Engineer: A tyrosine on a target helix is the landmark of this site on the TsaA-like domain of human tRNA (adenine(37)-N6)-methyltransferase.

The target sequence is: TEPVGYLESCFSAKNGTPRQPSICSYSRACLRIRKRIFNNPEHSLMGLEQFSHVWILFVFHKNGHLSCKAKVQPPRLNGAKTGVFSTRSPHRPNAIGLTLAKLEKVEGGAIYLSGIDMIHGTPVLDIKPYIAEYDSPQN

The starting minibinder, 66 residues long, is: HHHYHFDLSEEEAEEFLYNLENMMENAQRRYRRARREGASEARLQFLQEVYRSLRQIYQDVRAQYQ

Predicted structure:
Amino acid sequence: TEPVGYLESCFSAKNGTPRQPSICSYSRACLRIRKRIFNNPEHSLMGLEQFSHVWILFVFHKNGHLSCKAKVQPPRLNGAKTGVFSTRSPHRPNAIGLTLAKLEKVEGGAIYLSGIDMIHGTPVLDIKPYIAEYDSPQN
Amino acid sequence: HHHYHFDLSEEEAEEFLYNLENMMENAQRRYRRARREGASEARLQFLQEVYRSLRQIYQDVRAQYQ
């Protein structure tokens, strides 16, 4: 699968940067759709500006050694293990991430995003608009 | 004003502040380059917002740990 673009962010893998919700709230990012994917990338984004949020499907490309363990120890469980699919841990078989970002602007072949904790250079596999009727649990 | 609550040791905060200074310098360089290259208004605004966000984080961390 070929990325549709690579995330531009002020946070890089070479850091320093603590991963905390308070820092994520300041985040700003840009995703430009590659011309390798579409000759006219701006056409692929037509209409997207009508949505408040977009889903981002991405790869944890700086995950280092891939773990194949079925259980992980998420921080919220105080050392207890749970199944990897009951977490959003990057240490998972295909290292695929899913996050919801606020859409700030669509301009040309690029979108501008906020509220995400993704590092610079992150390969983005796909984007989809958030649609409450489909994405918000009704019950 | 509300200050963000950061869960860092004093050593971690000092390291983060150092990294933030470098990140702010990089953001300013990116903005100046984009301006020279005639980037769109949206692009320039984005780069300014990146710098301003980093500066605000820097100020908030300093306020919490000094």

How do they meet?

Analyst: Every structure and binding effect here is computed by a predictive model, and none is measured. That tyrosine is target Y26, which lies against the binder's second helix. The same helix extends across target C10 and F11 to a sheet bearing E8, C30 and Y112. The binder's opening loop follows target Q20, S22 and I23, and its first helix reaches T17 and P18.

Engineer: Does the F16M variant outperform the starting design at binding?

Analyst: No, they are predicted to perform alike, so F16 stays. From the first helix, this phenylalanine rests against target T17, P18 and I23. The methionine variant cannot be placed reliably, so contacts cannot explain the tie.

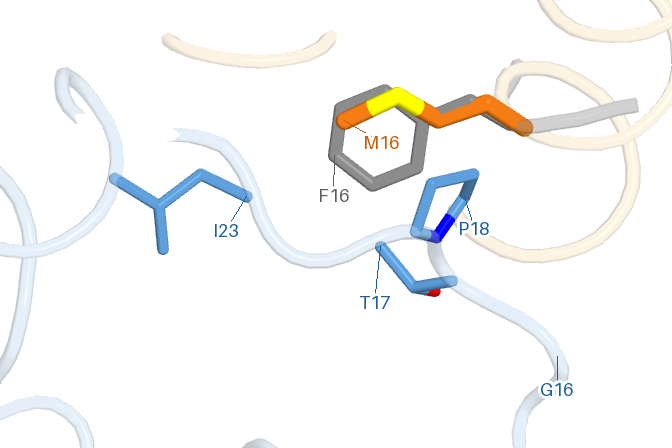
F16M is shown with the old side chain gray, the new one orange, and target G16, T17, P18 and I23 blue. Dashes in these pictures mark polar contacts in a single prediction; the text goes by what most predictions agree on, which may be fewer bonds.

Engineer: Does I57L strengthen or weaken the complex?

Analyst: It greatly strengthens the predicted complex and becomes the best design so far. On the second helix, isoleucine touches target Y26, while leucine reaches F11 as well. Binder D60 also settles against Y26, and binder S53 shifts its packing to target R28. Leucine branches farther from the backbone and generally suits helices better, which may improve the fit.

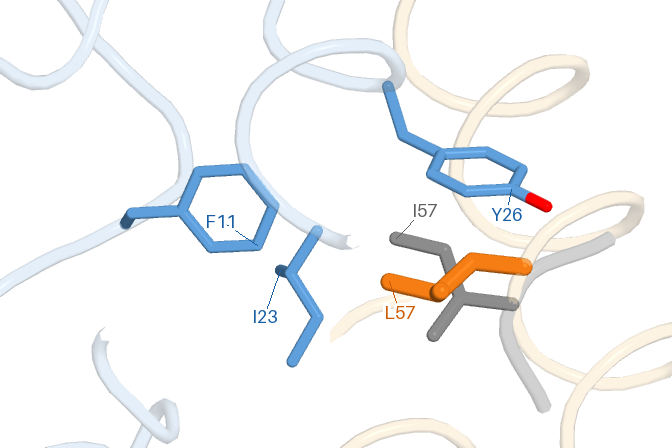
I57L is shown with target F11, I23 and Y26.

Engineer: What does Y4D do for binding?

Analyst: Improvement, a slight one in the prediction, and it is carried forward. The loop tyrosine leans on target Y26, whereas aspartate has no lasting partner. The contacts do not explain the gain.

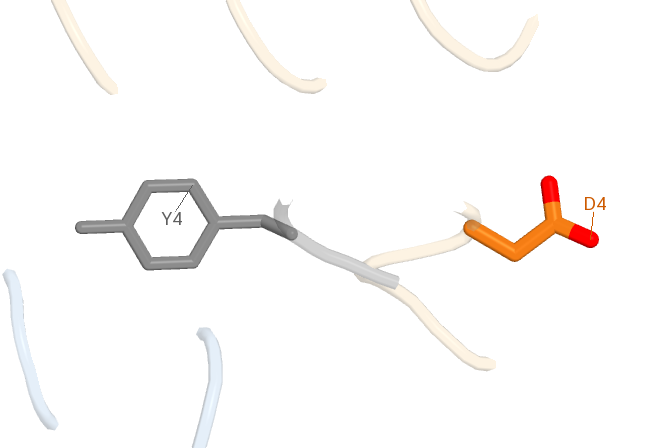
Y4D is shown with the old binder laid onto the new pose and no target residue close enough to draw.

Engineer: Does F6Y+F16V+F46I outperform the best design so far?

Analyst: No, it is predicted to underperform by a wide margin and is dropped. Binder F6 covers target S22, I23 and Y26, binder F16 meets target T17, P18 and I23, and binder F46 lies across target R28, A29, C30 and Y112. The variant has no dependable placement. Altering so much aromatic packing may be the cause, but no single mutation can be blamed.

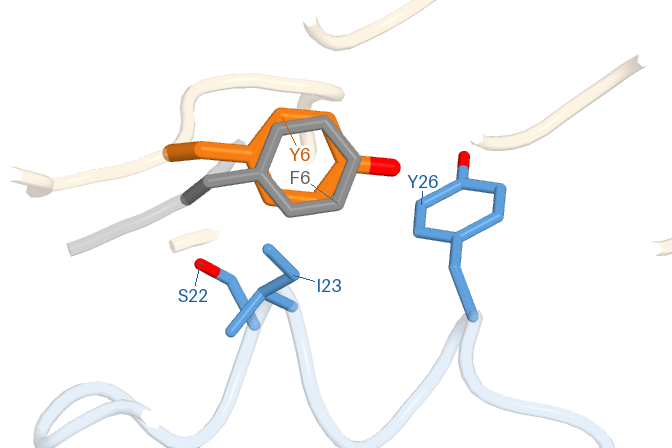
F6Y is shown with target S22, I23 and Y26, the old binder laid onto the new pose.

Engineer: Does L8F+R43Y+S53G strengthen or weaken the complex?

Analyst: Neither, as modelled, so it is set aside. In the loop, F8 extends leucine's contact with target P18 to Q20 and I23. On the second helix, Y43 replaces a salt bridge to target E8 with a hydrogen bond and packing. G53 gives up serine's hydrogen bond to the target Y26 backbone and its contact with R28. Gains and losses may cancel, or each may be small.

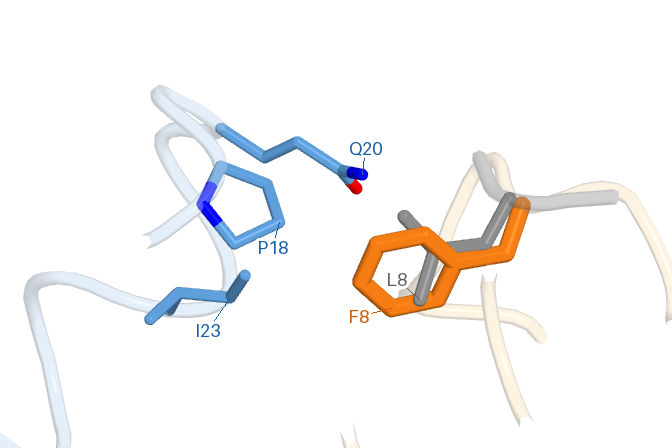
L8F is shown with target P18, Q20 and I23.

Engineer: Sum up the binding consequence of H5T.

Analyst: None is predicted, and H5 remains. Both residues hydrogen-bond to target S22 through the binder's loop backbone, which probably makes the side chain secondary.

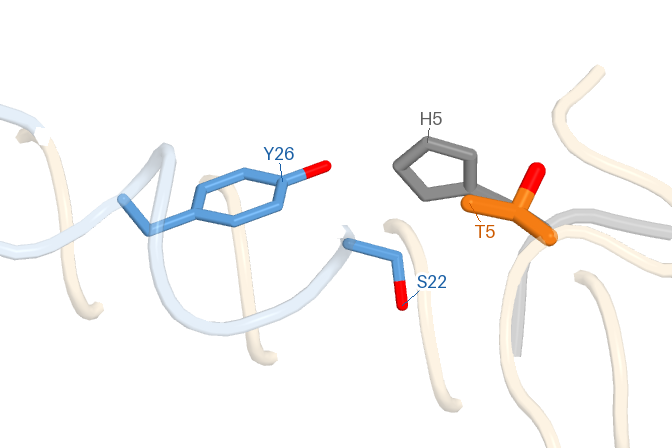
H5T is shown with target S22 and Y26.

Engineer: Does F16N bind better than the best design so far?

Analyst: No, its predicted binding is far worse, so F16 is kept. Asparagine holds on to target T17 but loses P18 and I23. The binder's loop also shifts, with F6 leaving target S22 and I23, and D7 losing its backbone hydrogen bond to target Q20. Since methionine is tolerated, albeit with an uncertain structure, this spot seems to need hydrophobic bulk more than a ring.

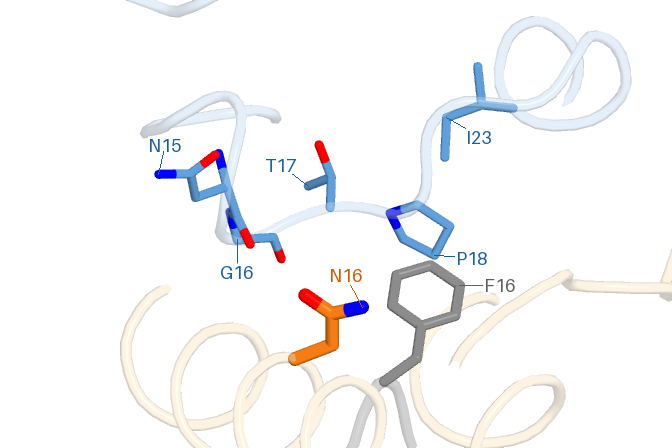
F16N is shown with target N15, G16, T17, P18 and I23.

Engineer: Is the complex stronger or weaker with N22E+Q45E+S53V?

Analyst: Weaker, by the prediction, and the variant is discarded. Position 22 on the first helix goes from no stable contact to grazing target K14. On the second helix, E45 turns a glancing contact with target K105 into a salt bridge, while V53 sits against target Y26 and R28 without serine's hydrogen bond. Binder M23 also loses target F11 and N15. The variant containing G53 lacks that hydrogen bond too and holds level, so its loss may not be the cause.

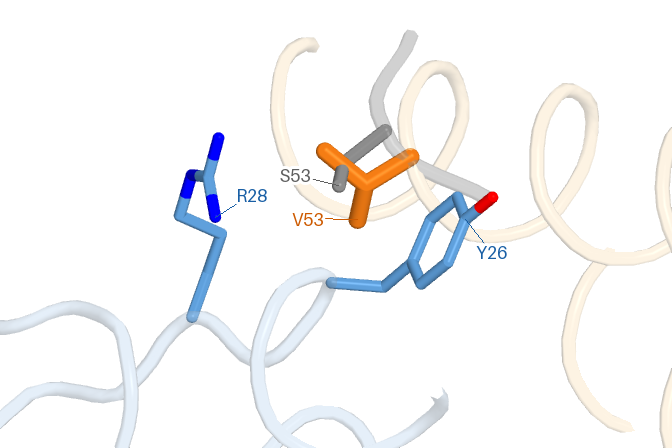
S53V is shown with target Y26 and R28.

Engineer: Give me a verdict on the effect of N19Y on binding.

Analyst: None, as computed, so N19 stays. This first-helix asparagine hydrogen-bonds to the backbone of target N15, and tyrosine rests against N15 instead. That packing may offset what slips elsewhere, as binder L8 and F16 leave target P18, and F16 also leaves T17.

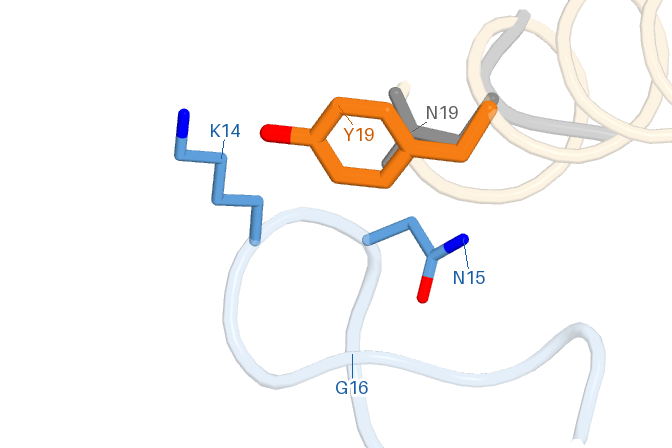
N19Y is shown with target K14, N15 and G16.

Engineer: Does D4P+L8F+L47Y outperform the best design so far?

Analyst: Yes, it is predicted to outperform it slightly, and all three mutations are carried forward. Binder P4 nestles against target S22 and Y26, where aspartate has no steady contact. Position 8 moves from target P18 to I23. On the second helix, Y47 replaces an unengaged leucine and hydrogen-bonds to target E8, which loses its salt bridge with binder R30. Proline may also stiffen the loop, but this variant cannot apportion the credit.

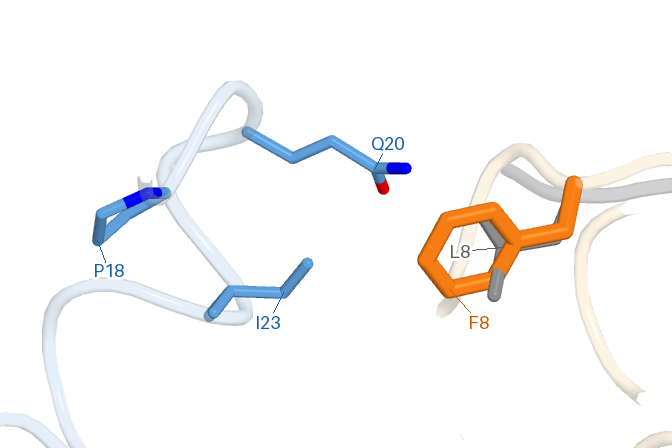
L8F is shown beside target P18, Q20 and I23.

Engineer: Does L57I strengthen or weaken the complex?

Analyst: It sharply weakens the modelled complex, so leucine stays. Here leucine touches only target Y26, while isoleucine touches both F11 and Y26. Reaching F11 therefore cannot explain leucine's advantage. With isoleucine, binder F6 loses target Y26 and binder S53 loses target R28, suggesting that the branching affects how neighbouring residues sit.

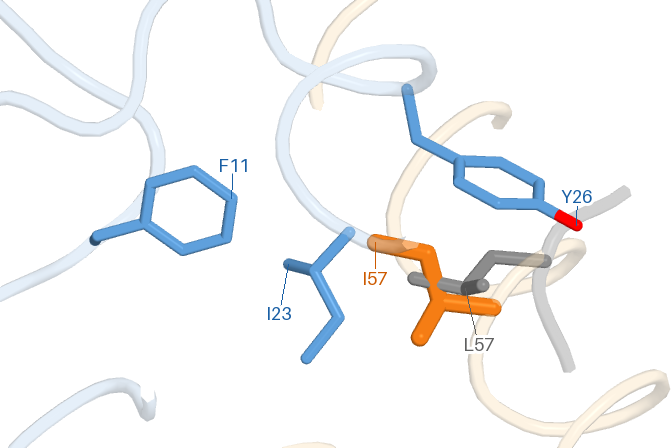
L57I is shown with target F11, I23 and Y26.

Engineer: What is the binding consequence of V50Q?

Analyst: None is expected, and V50 is retained. On the second helix, valine lies against target R28, while glutamine hydrogen-bonds to that residue's backbone. The exchange appears roughly even.

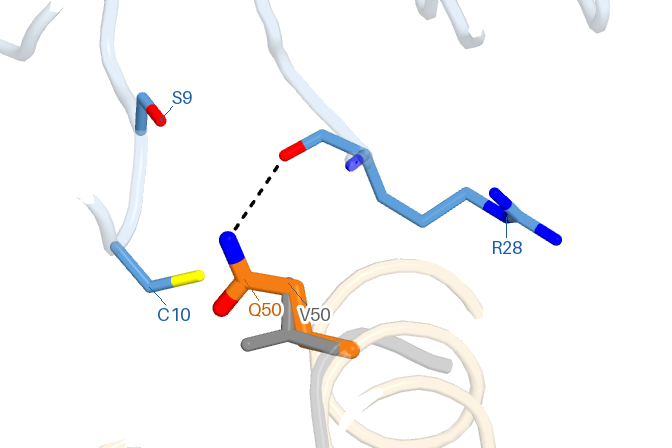
V50Q is shown with target S9, C10 and R28.

Engineer: Does F8L outperform the best design so far?

Analyst: No, their predicted binding is alike, so F8 remains. Leucine returns to target P18 in place of phenylalanine's contact with I23. This suggests that the slight gain from D4P+L8F+L47Y owes more to P4, Y47 or both.

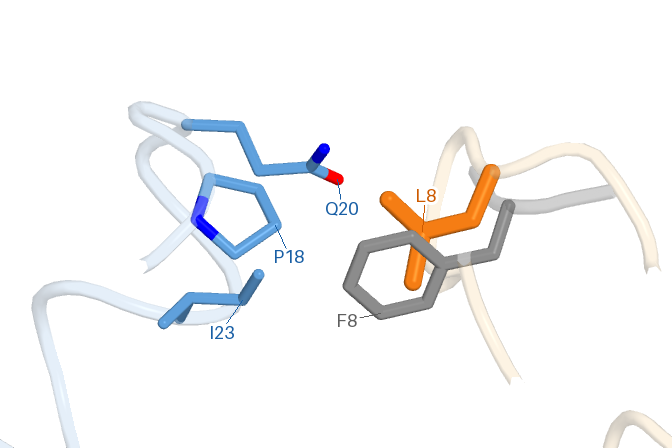
F8L is shown with target P18, Q20 and I23.

Engineer: Does F6Y make the complex stronger or weaker?

Analyst: Weaker in the model, so F6 is kept. Both rings contact target S22 and I23, but tyrosine trades packing against target Y26 for a hydrogen bond to it. Binder S53 also loses target R28. A hydroxyl must shed water to enter an interface, and the new bond may not repay that cost.

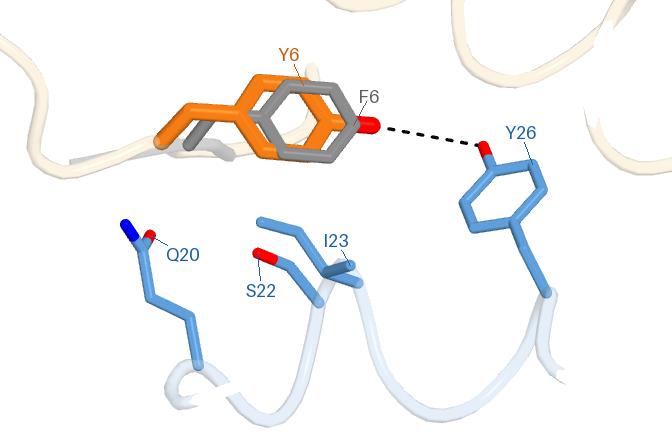
F6Y is shown with target Q20, S22, I23 and Y26.

Engineer: Briefly, what effect does E15Q have on binding?

Analyst: None is predicted, and E15 stays. Neither side chain at this first-helix position engages the target consistently, which is probably why removing the charge matters little.

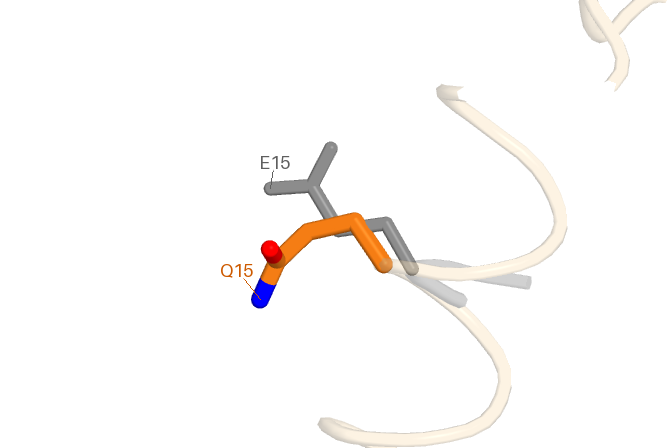
E15Q is shown with no target residue near enough to draw.

Engineer: Does R43Y on its own outperform the best design so far?

Analyst: No, they are computed to perform alike, so R43 remains. Arginine forms a salt bridge with target E8 but sits near the positive target R32. Tyrosine avoids that repulsion, hydrogen-bonds to E8 and lies against E8 and C30, plausibly making up for the lost bridge.

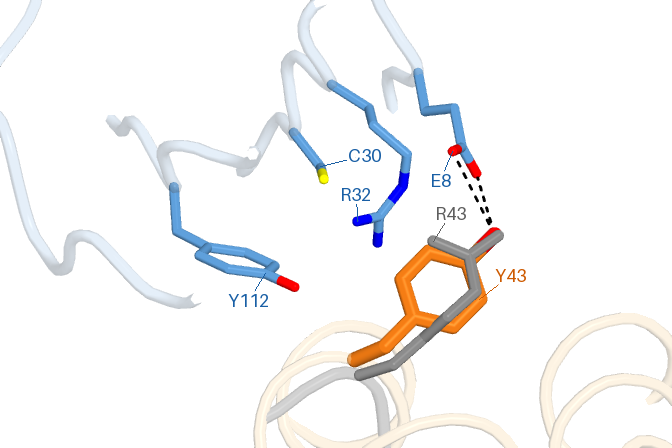
R43Y is shown with target E8, C30, R32 and Y112.

Engineer: Does A42W strengthen or weaken the complex?

Analyst: It is predicted to weaken it, and alanine stays. Early in the second helix, A42 fits against target K105, E107 and Y112. Tryptophan keeps those partners and adds a hydrogen bond to E107, so the contacts do not explain the decline. Its bulk may be awkward where the helix approaches the sheet.

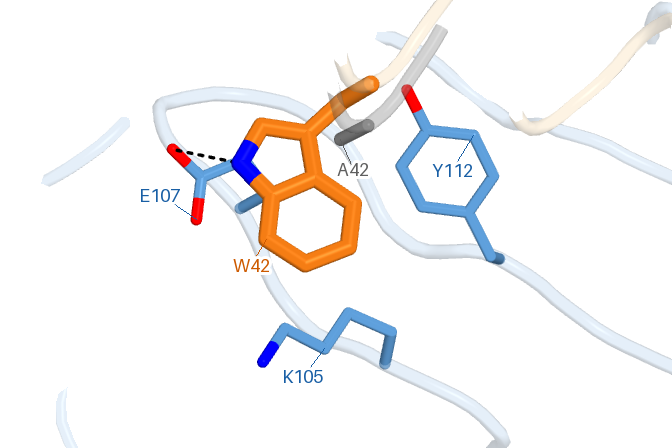
A42W is shown with target K105, E107 and Y112.

Engineer: Which design is best overall?

Analyst: The one carrying Y4P+L8F+L47Y+I57L relative to the start. Its predicted binding is far better, with I57L the largest step, and its modelled interface is moderately confident.

Its sequence is: HHHPHFDFSEEEAEEFLYNLENMMENAQRRYRRARREGASEARLQFYQEVYRSLRQLYQDVRAQYQ

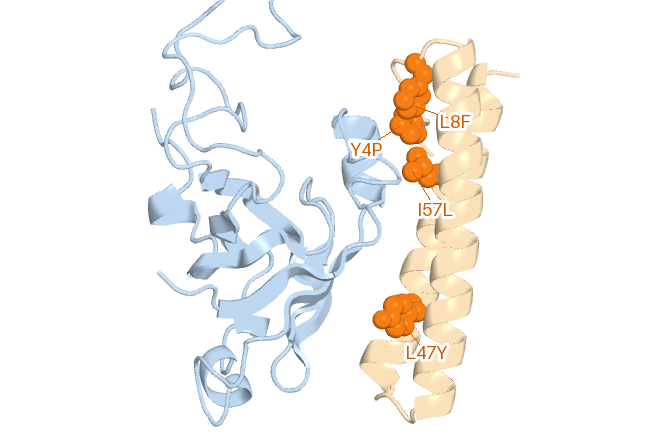
The final complex is shown with the target pale blue, the binder pale orange and the side chains that differ from the start as orange spheres.

Engineer: What does this target want from a binder?

Analyst: The predictions favor well-fitted hydrophobic side chains around target I23 and Y26: leucine at binder position 57, phenylalanine at 6, and a large nonpolar residue at 16. Against the sheet, they favor alanine over tryptophan at 42. Binder F46 spreads across that sheet, though it is never changed alone, and P4 and Y47 come with a slight gain that cannot be divided between them.

The modelled interface also uses hydrogen bonds from the binder's backbone at 5 and 7 to target S22 and Q20, and from binder S53 and D60 to target Y26. Binder positions 5, 8, 15, 19, 43 and 50 tolerate the alternatives tried. The predictions argue against isoleucine at 57, tyrosine at 6, a small polar residue at 16 and great bulk at 42, even where such a change adds a contact or a hydrogen bond.